# Antibody Fv replacements against profilin

The target was a metazoan profilin, a small protein that binds actin and proline-rich sequences. Its site lay where the N-terminal and C-terminal helices meet, on a surface rich in aromatic side chains.

Target sequence: MSWQDYVDKQLLGTKCVTKACIAGLDGAVWAKSDGFEVSKEEVAKLVAGFDNQDILTGSGVTLAGQRYIYLSGTDRVIRAKLGKVGVHCMKTTQAVVVSLYEDPIQPQQAASVVEKLGDYLVSCGY

Starting Fv: VH: EVQLVQSGAEVKKPGASVKVSCKASGYTFTKHELHWVRQAPGQGLEWIGYIAPLLDMATYARKFQGRVTMTADTSTSTVYMELSSLRSEDTAVYYCARLARNKLNKDDYWGQGTLVTVSS VL: DVQVTQSPSSLSASVGDRVTITCRSSQSINSPPVPIYISWYLHKPGKAPQLLIYETSNRYSGVPDRFSGSGSGTDFTLTISSLQPEDFATYYCQQHSLFSVTFGQGTKVEIK

Here is the predicted structure of the unmutated complex.
């Protein structure tokens, strides 16, 4: 069992997200889906945006070189979108779960999967 | 408050299987993993694996891969550990446990243990 | 899997002695991306193991302050500052990560 198994089985395997990564709060990527080249800098900016949404509301959420329009956020969840592609991210105690989904996947399907995993990691001390 | 209550002692022959249960109470069953740890006579503690009921996911120690299966029944808050192809070396007390990890998951609770005896 | 090795395998001591047990992990606790944590358990025959120390140095609820843990990297120590009659037991270090748990082989502390 590895972080890659979590990405593959608990995120991608649900077919409720199309790309995903799990990263540390410092921005270091621990595991990711193929071709989802999210940088440390992109993750670090995303993580900062959970505490201060102004970081993201003007500039958007950039992941793997693509900018997404900020939709909403709390201290734990950030949502963004560009066209048919949605973003759902959840911060845990030690990590951030980052996901993309596309039509016909609905936002609540991605949210359910991402937040189920995020809530589990929090209960485990991650 | 938190209790882990295990099924009773078992006597098995080599080649058989054993299924030990662990009923949890006093906490939200689906939010925590449950581990299985054993101790054979004269030996140290040996981790077998855990099950995460919320994710329907189990992780096994390499030594037990292929012989152990863990399942959970959320309706009864019970986990099961089944060990197959038993040998005399599998004679041990088997514990289910919630194991502390760090300050953010520091609860540590153990079942009373289940003696499994494998003899010809 | 991460391995942990304890030293010594056994020792004899008297009430009031200072006892030190060491544990070496095959993987550093500072090794990303998988955080690992070191704990110490006490085990007496016929009883479930009892947690003493979690995350290197934190005493579990109800554990007397004569028990302390320290260490970093791959090297960890459990210290009992003044051994009491109830402390004669077998002690285990444990590595715990999201993906695996490993116990050391144990250290039996016997009355001299």
């Amino acid at each position: 069992m590895s972080w890659q198994d979590y990405v593959d089985k608990q995120l991608l395997g649900t077919k409720c997200v199309t790309k995903a990564c799990i990263a540390g709060l410092d921005g270091a990527v621990w595991a990711k889906s193929d071709g989802f080249e999210v940088s440390k800098e992109e993750v670090a900016k995303l993580v900062a945006g959970f505490d201060n949404q102004d970081i993201l509301t003007g500039s958007g959420v950039t992941l793997a070189g693509q900018r997404y329009i900020y939709l909403s956020g709390t201290d734990r969840v950030i949502r963004a979108k560009l066209g048919k592609v949605g973003v759902h991210c959840m911060k845990t105690t030690q990590a951030v779960v980052v996901s993309l989904y596309e039509d016909p996947i609905q936002p609540q399907q991605a949210a359910s999967v991402v937040e189920k995993l995020g809530d589990y990691l929090v209960s485990c001390g991650y | 408050e938190v209790q882990l209550v295990q099924s009773g002692a078992e006597v098995k022959k080599p080649g058989a299987s054993v299924k030990v249960s662990c009923k949890a109470s006093g906490y939200t069953f689906t939010k925590h993993e449950l581990h299985w740890v054993r101790q054979a006579p004269g030996q140290g503690l040996e981790w077998i694996g855990y099950i995460a009921p919320l994710l329907d996911m189990a992780t096994y120690a390499r030594k037990f891969q292929g012989r152990v299966t863990m399942t959970a029944d959320t309706s009864t808050s019970t986990v099961y550990m089944e060990l197959s192809s038993l040998r005399s070396e599998d004679t041990a007390v088997y514990y289910c446990a919630r194991l502390a990890r760090n300050k953010l998951n520091k609860d540590d609770y153990w079942g009373q243990g289940t003696l499994v005896t494998v003899s010809s | 899997d991460v391995q942990v090795t304890q030293s010594p395998s056994s020792l004899s001591a008297s009430v009031g002695d200072r006892v030190t047990i060491t544990c070496r992990s095959s993987q550093s606790i500072n090794s990303p991306p998988v955080p690992i944590y070191i704990s110490w358990y006490l085990h007496k025959p016929g009883k479930a193991p009892q947690l003493l120390i979690y995350e290197t140095s934190n005493r579990y609820s109800g554990v007397p302050d004569r028990f302390s843990g320290s260490g970093s990297g791959t090297d960890f120590t459990l210290t009992i500052s003044s051994l009491q009659p109830e402390d004669f037991a077998t002690y285990y270090c444990q590595q715990h990560s999201l993906f695996s748990v490993t116990f050391g082989q144990g250290t039996k502390v016997e009355i001299k």

All structures and binding effects described here were predicted computationally, and none is an experimental finding. Numbering runs sequentially along each chain and follows no antibody scheme. Binder residues are labelled VH or VL, and unlabelled residues belong to profilin.

At the start, CDR-H2 lay against M1, Y6, Q10, K116 and Y120, and CDR-H3 met the C-terminal residues C124 to Y126. The VL loops covered W3, Y6, W30 and Y126. Each mutant was built on, and compared with, the best design so far, called the current lead.

## VH N105F

VH N105, in CDR-H3, rested against C124. With phenylalanine there, predicted affinity was essentially unchanged, and the starting design remained the current lead. The ring spread across V122 to G125, but the extra coverage apparently offered no net benefit.

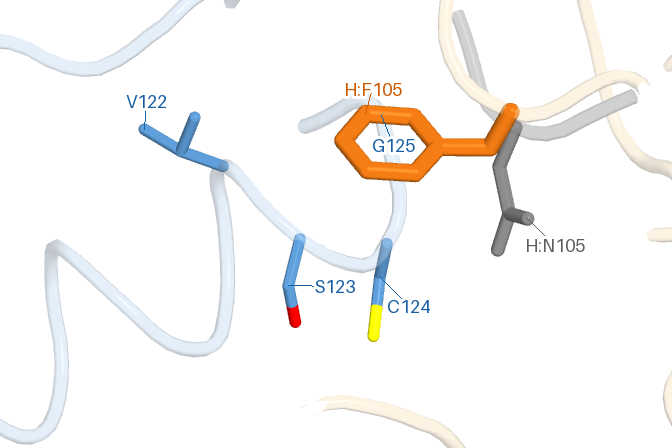
VH N105F beside V122, S123, C124 and G125, with the old side chain gray, the new one orange and target residues blue. Here and below, any dashes link polar atoms that lie close in one sampled model; the discussion ignores those that don't recur across predictions.

## VH N105Q

The same asparagine beside C124 was lengthened to glutamine. This mutant ranked far higher and became the current lead. VH Q105 touched S123 and C124 and hydrogen-bonded to the S123 backbone. Nearby, VH N102 moved its hydrogen bond from the backbone of G125 to that of C124, and VH K31 lost its bond to S123. The extra methylene probably let the amide reach backbone groups exposed at the helix end, which phenylalanine could cover but not bond with.

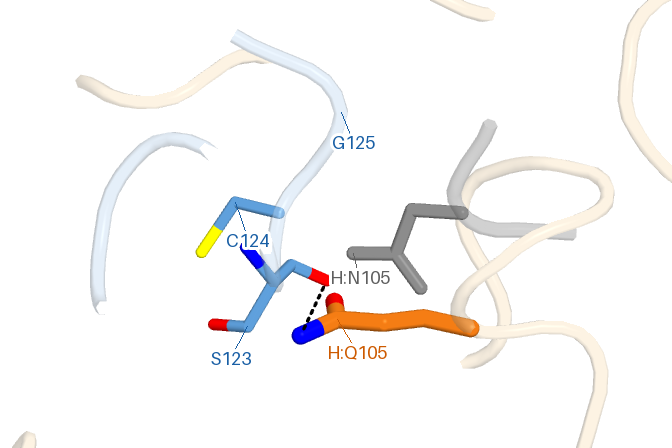
VH N105Q with target residues S123, C124 and G125.

## VH A58L

VH A58, in CDR-H2, only grazed M1 and was replaced by leucine. The replacement was predicted to be tolerated, with no gain, and was not kept. Leucine made the same marginal contact, suggesting that this position contributed little to the interface.

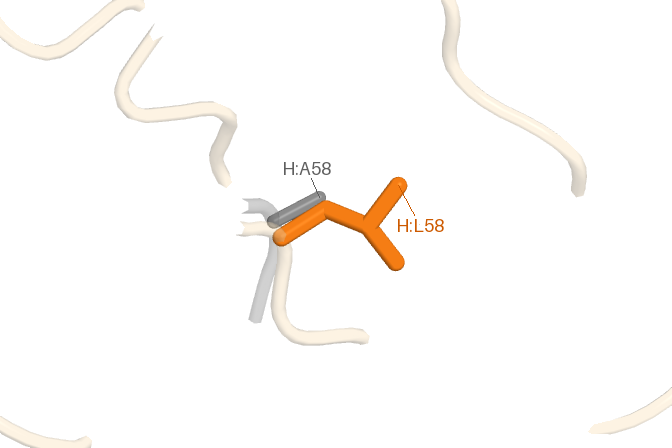
VH A58L, with no target residue near enough to be drawn.

## VL S97F

Phenylalanine replaced VL S97, a CDR-L3 residue in faint contact with Y126. Predicted affinity fell sharply. The ring engaged Y126 no better, while VL P33 lost its contact and backbone hydrogen bond with W3, and VH R101 left Y126. The bulk may have displaced neighbouring loops, a cost that gains elsewhere, such as VL P32 meeting W30, did not offset.

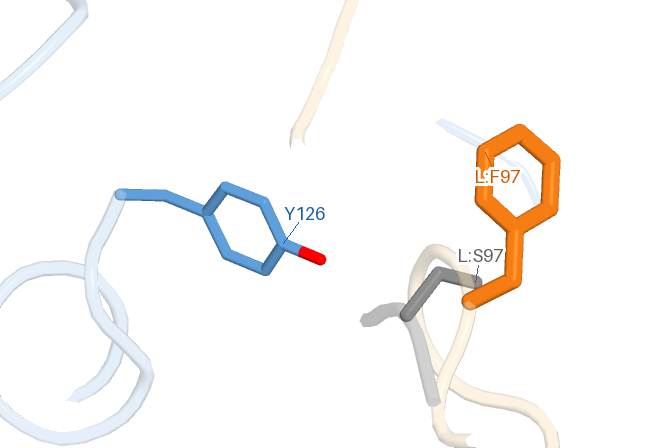
VL S97F with target residue Y126.

## VH R101N

VH R101, in CDR-H3, lay against C124 and Y126 and was shortened to asparagine. The mutant was predicted to bind more weakly. Asparagine hydrogen-bonded to the C124 backbone but gave up the arginine's packing, and VH Q105 also lost touch with C124. The long side chain probably supplied surface contact that the new bond could not replace.

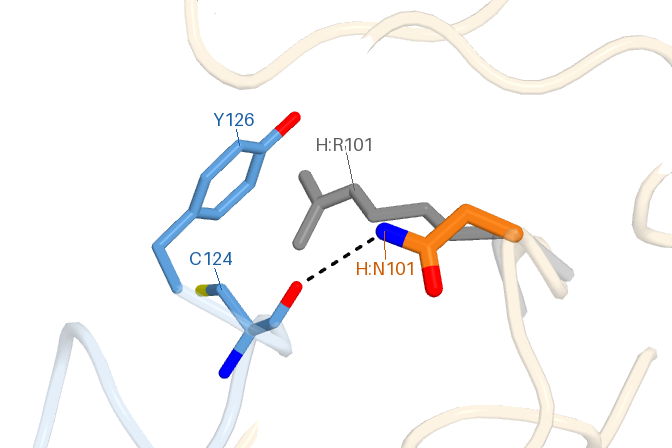
VH R101N with target residues C124 and Y126.

## VH L54Y

In the current lead, VH L54 of CDR-H2 touched K116. Its replacement by tyrosine was predicted to be advantageous and was carried forward alongside VH N105Q. VH Y54 contacted both K116 and Y120, and its backbone hydrogen-bonded to K116, although VH M57 drew away from Y120. A broad ring plausibly suited the surface formed by the lysine's aliphatic stem and the neighbouring tyrosine.

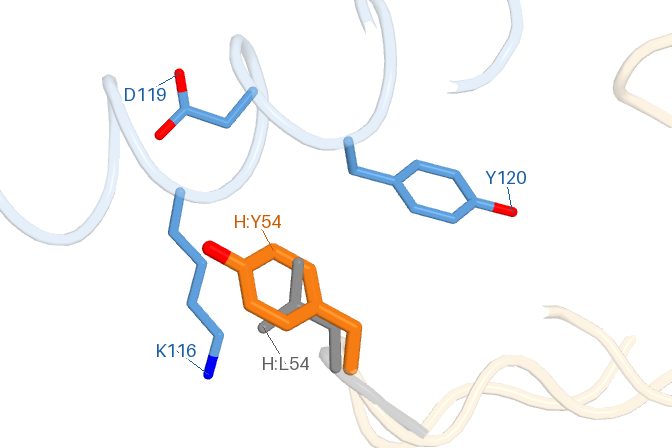
VH L54Y with target residues K116, D119 and Y120.

## VL P35L

Leucine replaced VL P35 of CDR-L1, which touched Q94 and Y126 and bonded to Y126 through its backbone. The mutant ranked level with the current lead and was not adopted. Leucine kept the Y126 interactions and traded Q94 for G125. Gains and losses in VH, including around Y120, may have balanced out.

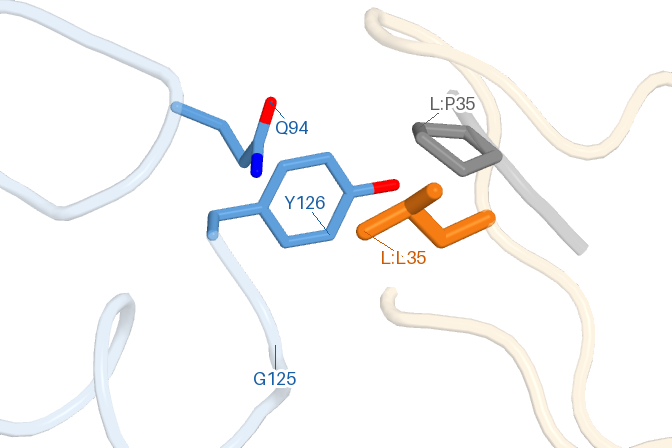
VL P35L with target residues Q94, G125 and Y126.

## VH Q105V, VL V34W and VL F99Y

This mutant altered VH Q105, which bonded to the S123 backbone, VL V34, which touched W3, and VL F99, which covered M1, S2, W3 and Y6. It ranked lower than the current lead. VH V105 retained only C124, and VL Y99 lost Y6, although VL W34 added W30. Losing the amide at the helix end was a plausible cost, but the individual effects could not be separated.

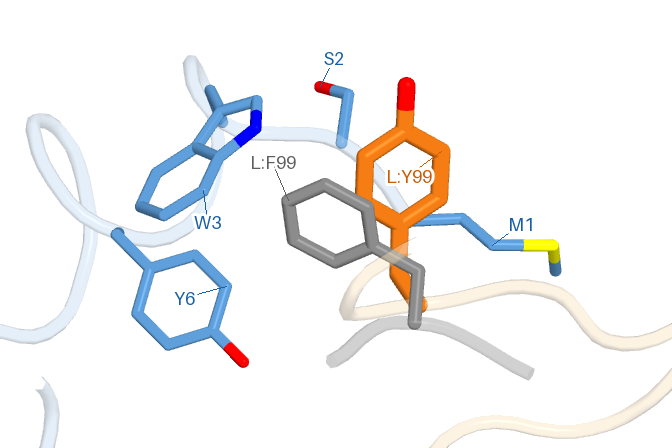
VL F99Y with target residues M1, S2, W3 and Y6.

## VH R101G, VH Q105A and VL L98N

VH R101 and VH Q105 together covered S123, C124 and Y126, while VL L98 sat among W3, Y6, L121, C124 and Y126. Changing them to glycine, alanine and asparagine, respectively, was predicted to be severely damaging. The mutant could not be placed reliably on profilin, so its contacts were unknown. Trimming CDR-H3 while putting an amide into a hydrophobic hollow probably removed too much support at once.

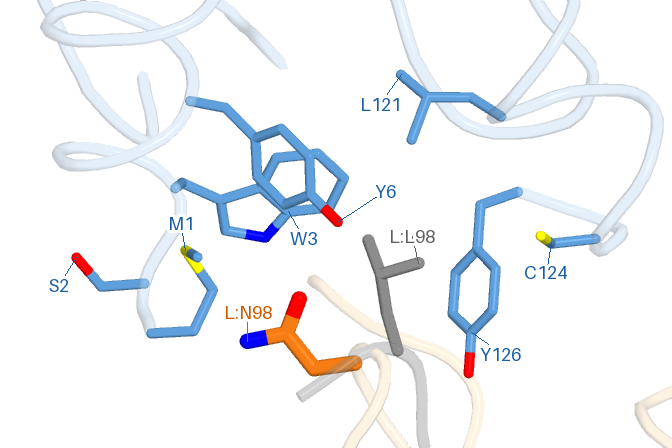
VL L98N, laid onto the earlier design's pose, with target residues including W3, Y6, L121, C124 and Y126.

## VH E33V, VH Y54D and VL P33Y

Before these replacements, VH E33 of CDR-H1 hydrogen-bonded to Y120, VH Y54 lay over K116 and Y120, and VL P33 rested on W3 and W30. The mutant ranked far lower, and no dependable binding geometry emerged. Valine could not reproduce the glutamate's bond, aspartate lacked the ring, and tyrosine gave up proline's compact fit against tryptophan. Any of these could have contributed.

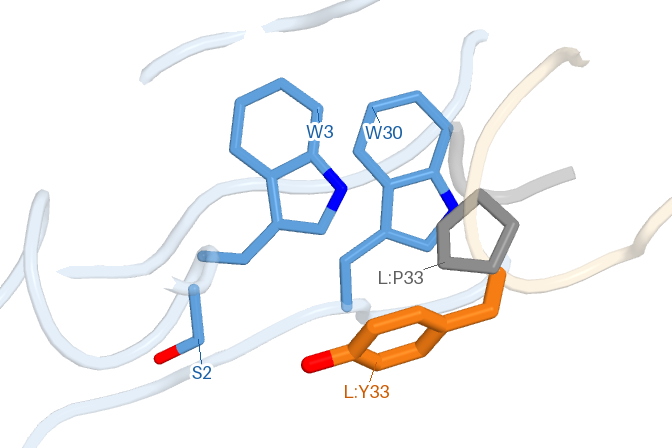
VL P33Y with target residues S2, W3 and W30.

## VL S97G, VL L98K and VL F99L

These replacements ran along CDR-L3, where VL S97 skirted Y126, VL L98 filled the aromatic hollow and VL F99 covered the target's N-terminus. Predicted affinity fell. VL G97 made no lasting contact, and VL K98 left the hollow, only brushing M1 and S2. VL L99 touched W3, Y6 and Y126 but lost M1 and S2. The cost of burying a charge may have driven the rearrangement, though lysine was not tested alone.

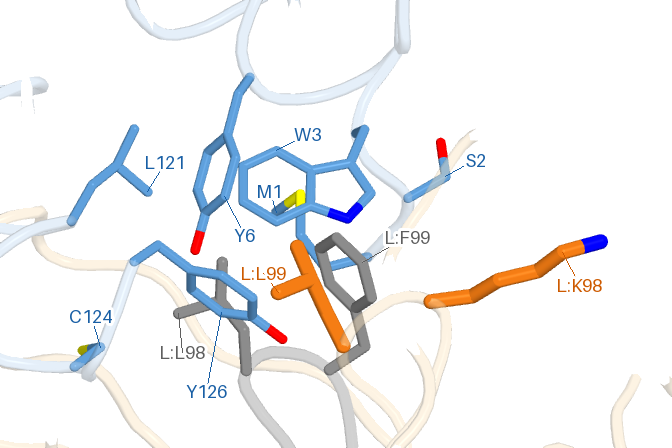
VL F99L and VL L98K with target residues including M1, S2, W3, Y6 and Y126.

## VL F99V

Here VL F99, in contact with M1, S2, W3 and Y6, was changed by itself to valine. Weaker binding was predicted. Valine no longer reached M1, and the backbone hydrogen bonds from VL P33 to W3 and from VH Y54 to K116 disappeared. A small branched side chain probably covered this aromatic patch less well than the ring had.

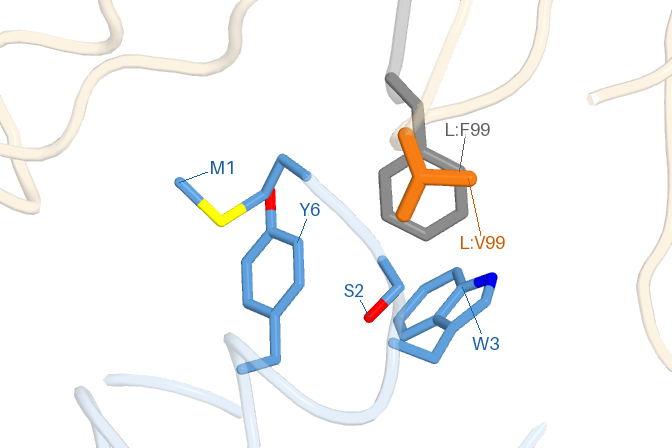
VL F99V with target residues M1, S2, W3 and Y6.

## VH L104R

Arginine replaced VH L104, a CDR-H3 residue on the fringe of V122, S123 and G125. The ranking hardly moved, and the current lead stood. Arginine settled against G125, and VH R101 gained a bond to the C124 backbone as VH Q105 lost its bond to S123. One backbone interaction may have compensated for the other.

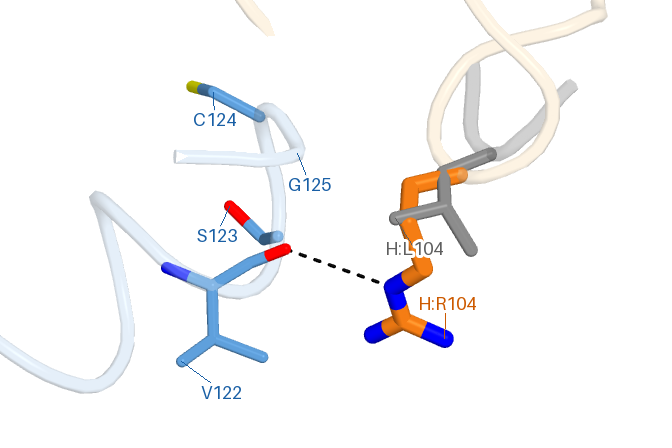
VH L104R with target residues V122, S123, C124 and G125.

## VH E33Y, VH Y50F and VH Q105E

This mutant changed VH E33, bonded to Y120, VH Y50, loosely adjacent to Y6 and Y120, and VH Q105, bonded to the S123 backbone. It was predicted to bind much more weakly, and its placement was too uncertain for contacts to be assigned. Possible causes included crowding near Y120, loss of the VH Y50 hydroxyl, and the inability of a charged glutamate to donate a hydrogen bond to a backbone carbonyl.

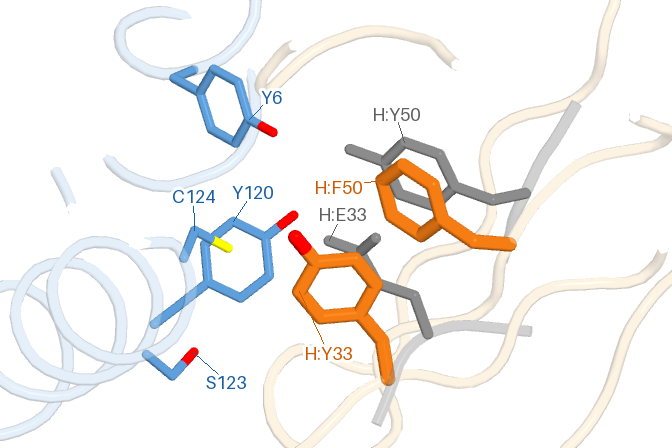
VH E33Y and VH Y50F with target residues Y6, Y120, S123 and C124.

## VH L55Q

VH L55, in CDR-H2, lay between Q10, K116 and Y120. Glutamine there was predicted to be damaging. It bonded to Q10 through its own backbone and also to the backbone of K116, but VH Y54 lost Y120 and VL P33 lost its bond to W3. The new bonds may not have repaid the cost of stripping water from a polar side chain.

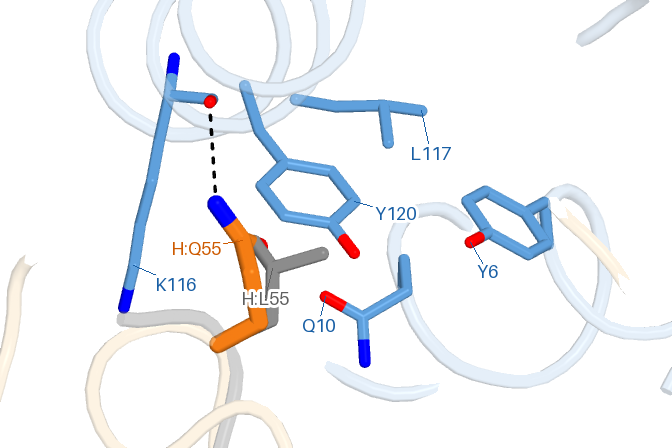
VH L55Q with target residues Y6, Q10, K116, L117 and Y120.

## VL V34N, VL P35L and VL L98I

In the current lead, VL V34 touched W3, VL P35 touched Q94 and Y126, and VL L98 occupied the hollow with its backbone bonded to Y126. With all three replaced, the mutant was predicted to bind more tightly and became the current lead.

VL I98 stayed in the hollow, exchanging L121 for Y120 and shifting its backbone bond to Y6. VL L35 met G125 and Y126, while VL N34 only skimmed Y126. VH Y50 gained a hydrogen bond to Y120, and VH Y54 lost its Y120 contact and its bond to K116. Since VL P35L alone had been neutral, the gain probably depended on one or both of the other replacements, or on the combination.

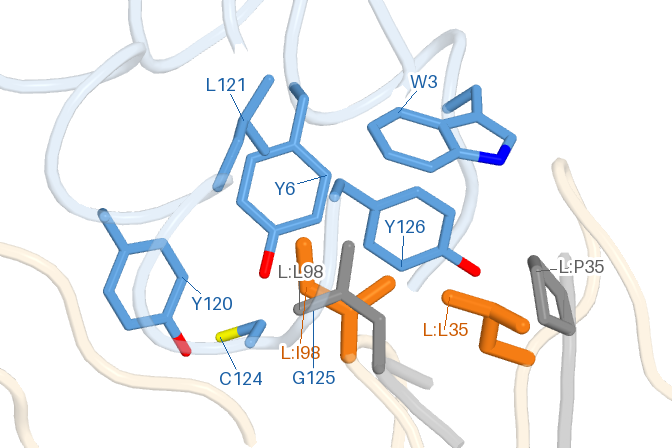
VL L98I and VL P35L with target residues including W3, Y6, Y120, G125 and Y126.

## The resulting design

The best design overall carried VH L54Y, VH N105Q, VL V34N, VL P35L and VL L98I. It ranked far higher than the starting Fv, and its interface was predicted with confidence.

Final Fv: VH: EVQLVQSGAEVKKPGASVKVSCKASGYTFTKHELHWVRQAPGQGLEWIGYIAPYLDMATYARKFQGRVTMTADTSTSTVYMELSSLRSEDTAVYYCARLARNKLQKDDYWGQGTLVTVSS VL: DVQVTQSPSSLSASVGDRVTITCRSSQSINSPPNLIYISWYLHKPGKAPQLLIYETSNRYSGVPDRFSGSGSGTDFTLTISSLQPEDFATYYCQQHSIFSVTFGQGTKVEIK

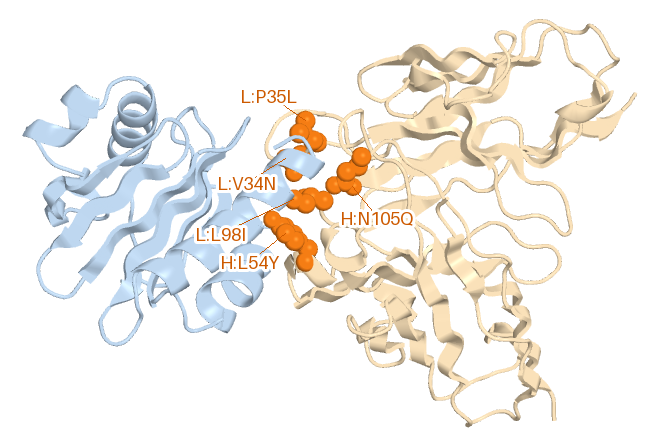
The whole final complex, with profilin pale blue, the Fv pale orange and the side chains that differ from the start as orange spheres.

## What the predictions favored against profilin

On the aromatic patch of W3, Y6, W30 and Y126, the predictions favored hydrophobic cover: leucine or isoleucine at VL 98, and phenylalanine over valine at VL 99. Proline at VL 33 lay against the tryptophans, though it was never varied alone. At the end of the C-terminal helix, glutamine at VH 105, able to reach the S123 backbone, gave the largest predicted gain, and the long arginine at VH 101 was preferred to asparagine. Along K116 and Y120, the favored residues were tyrosine at VH 54 and nonpolar leucine at VH 55, with VH E33 and VH Y50 hydrogen-bonding to Y120 in the final model.

The predictions argued against a bulky ring at VL 97 and against trading packing for polar side chains at VH 55 or VH 101, even when new hydrogen bonds formed. Polar or charged residues at VL 98 also looked unfavorable, although that evidence came only from combined replacements. Larger side chains at the peripheral positions VH 58 and VH 104 brought no predicted benefit.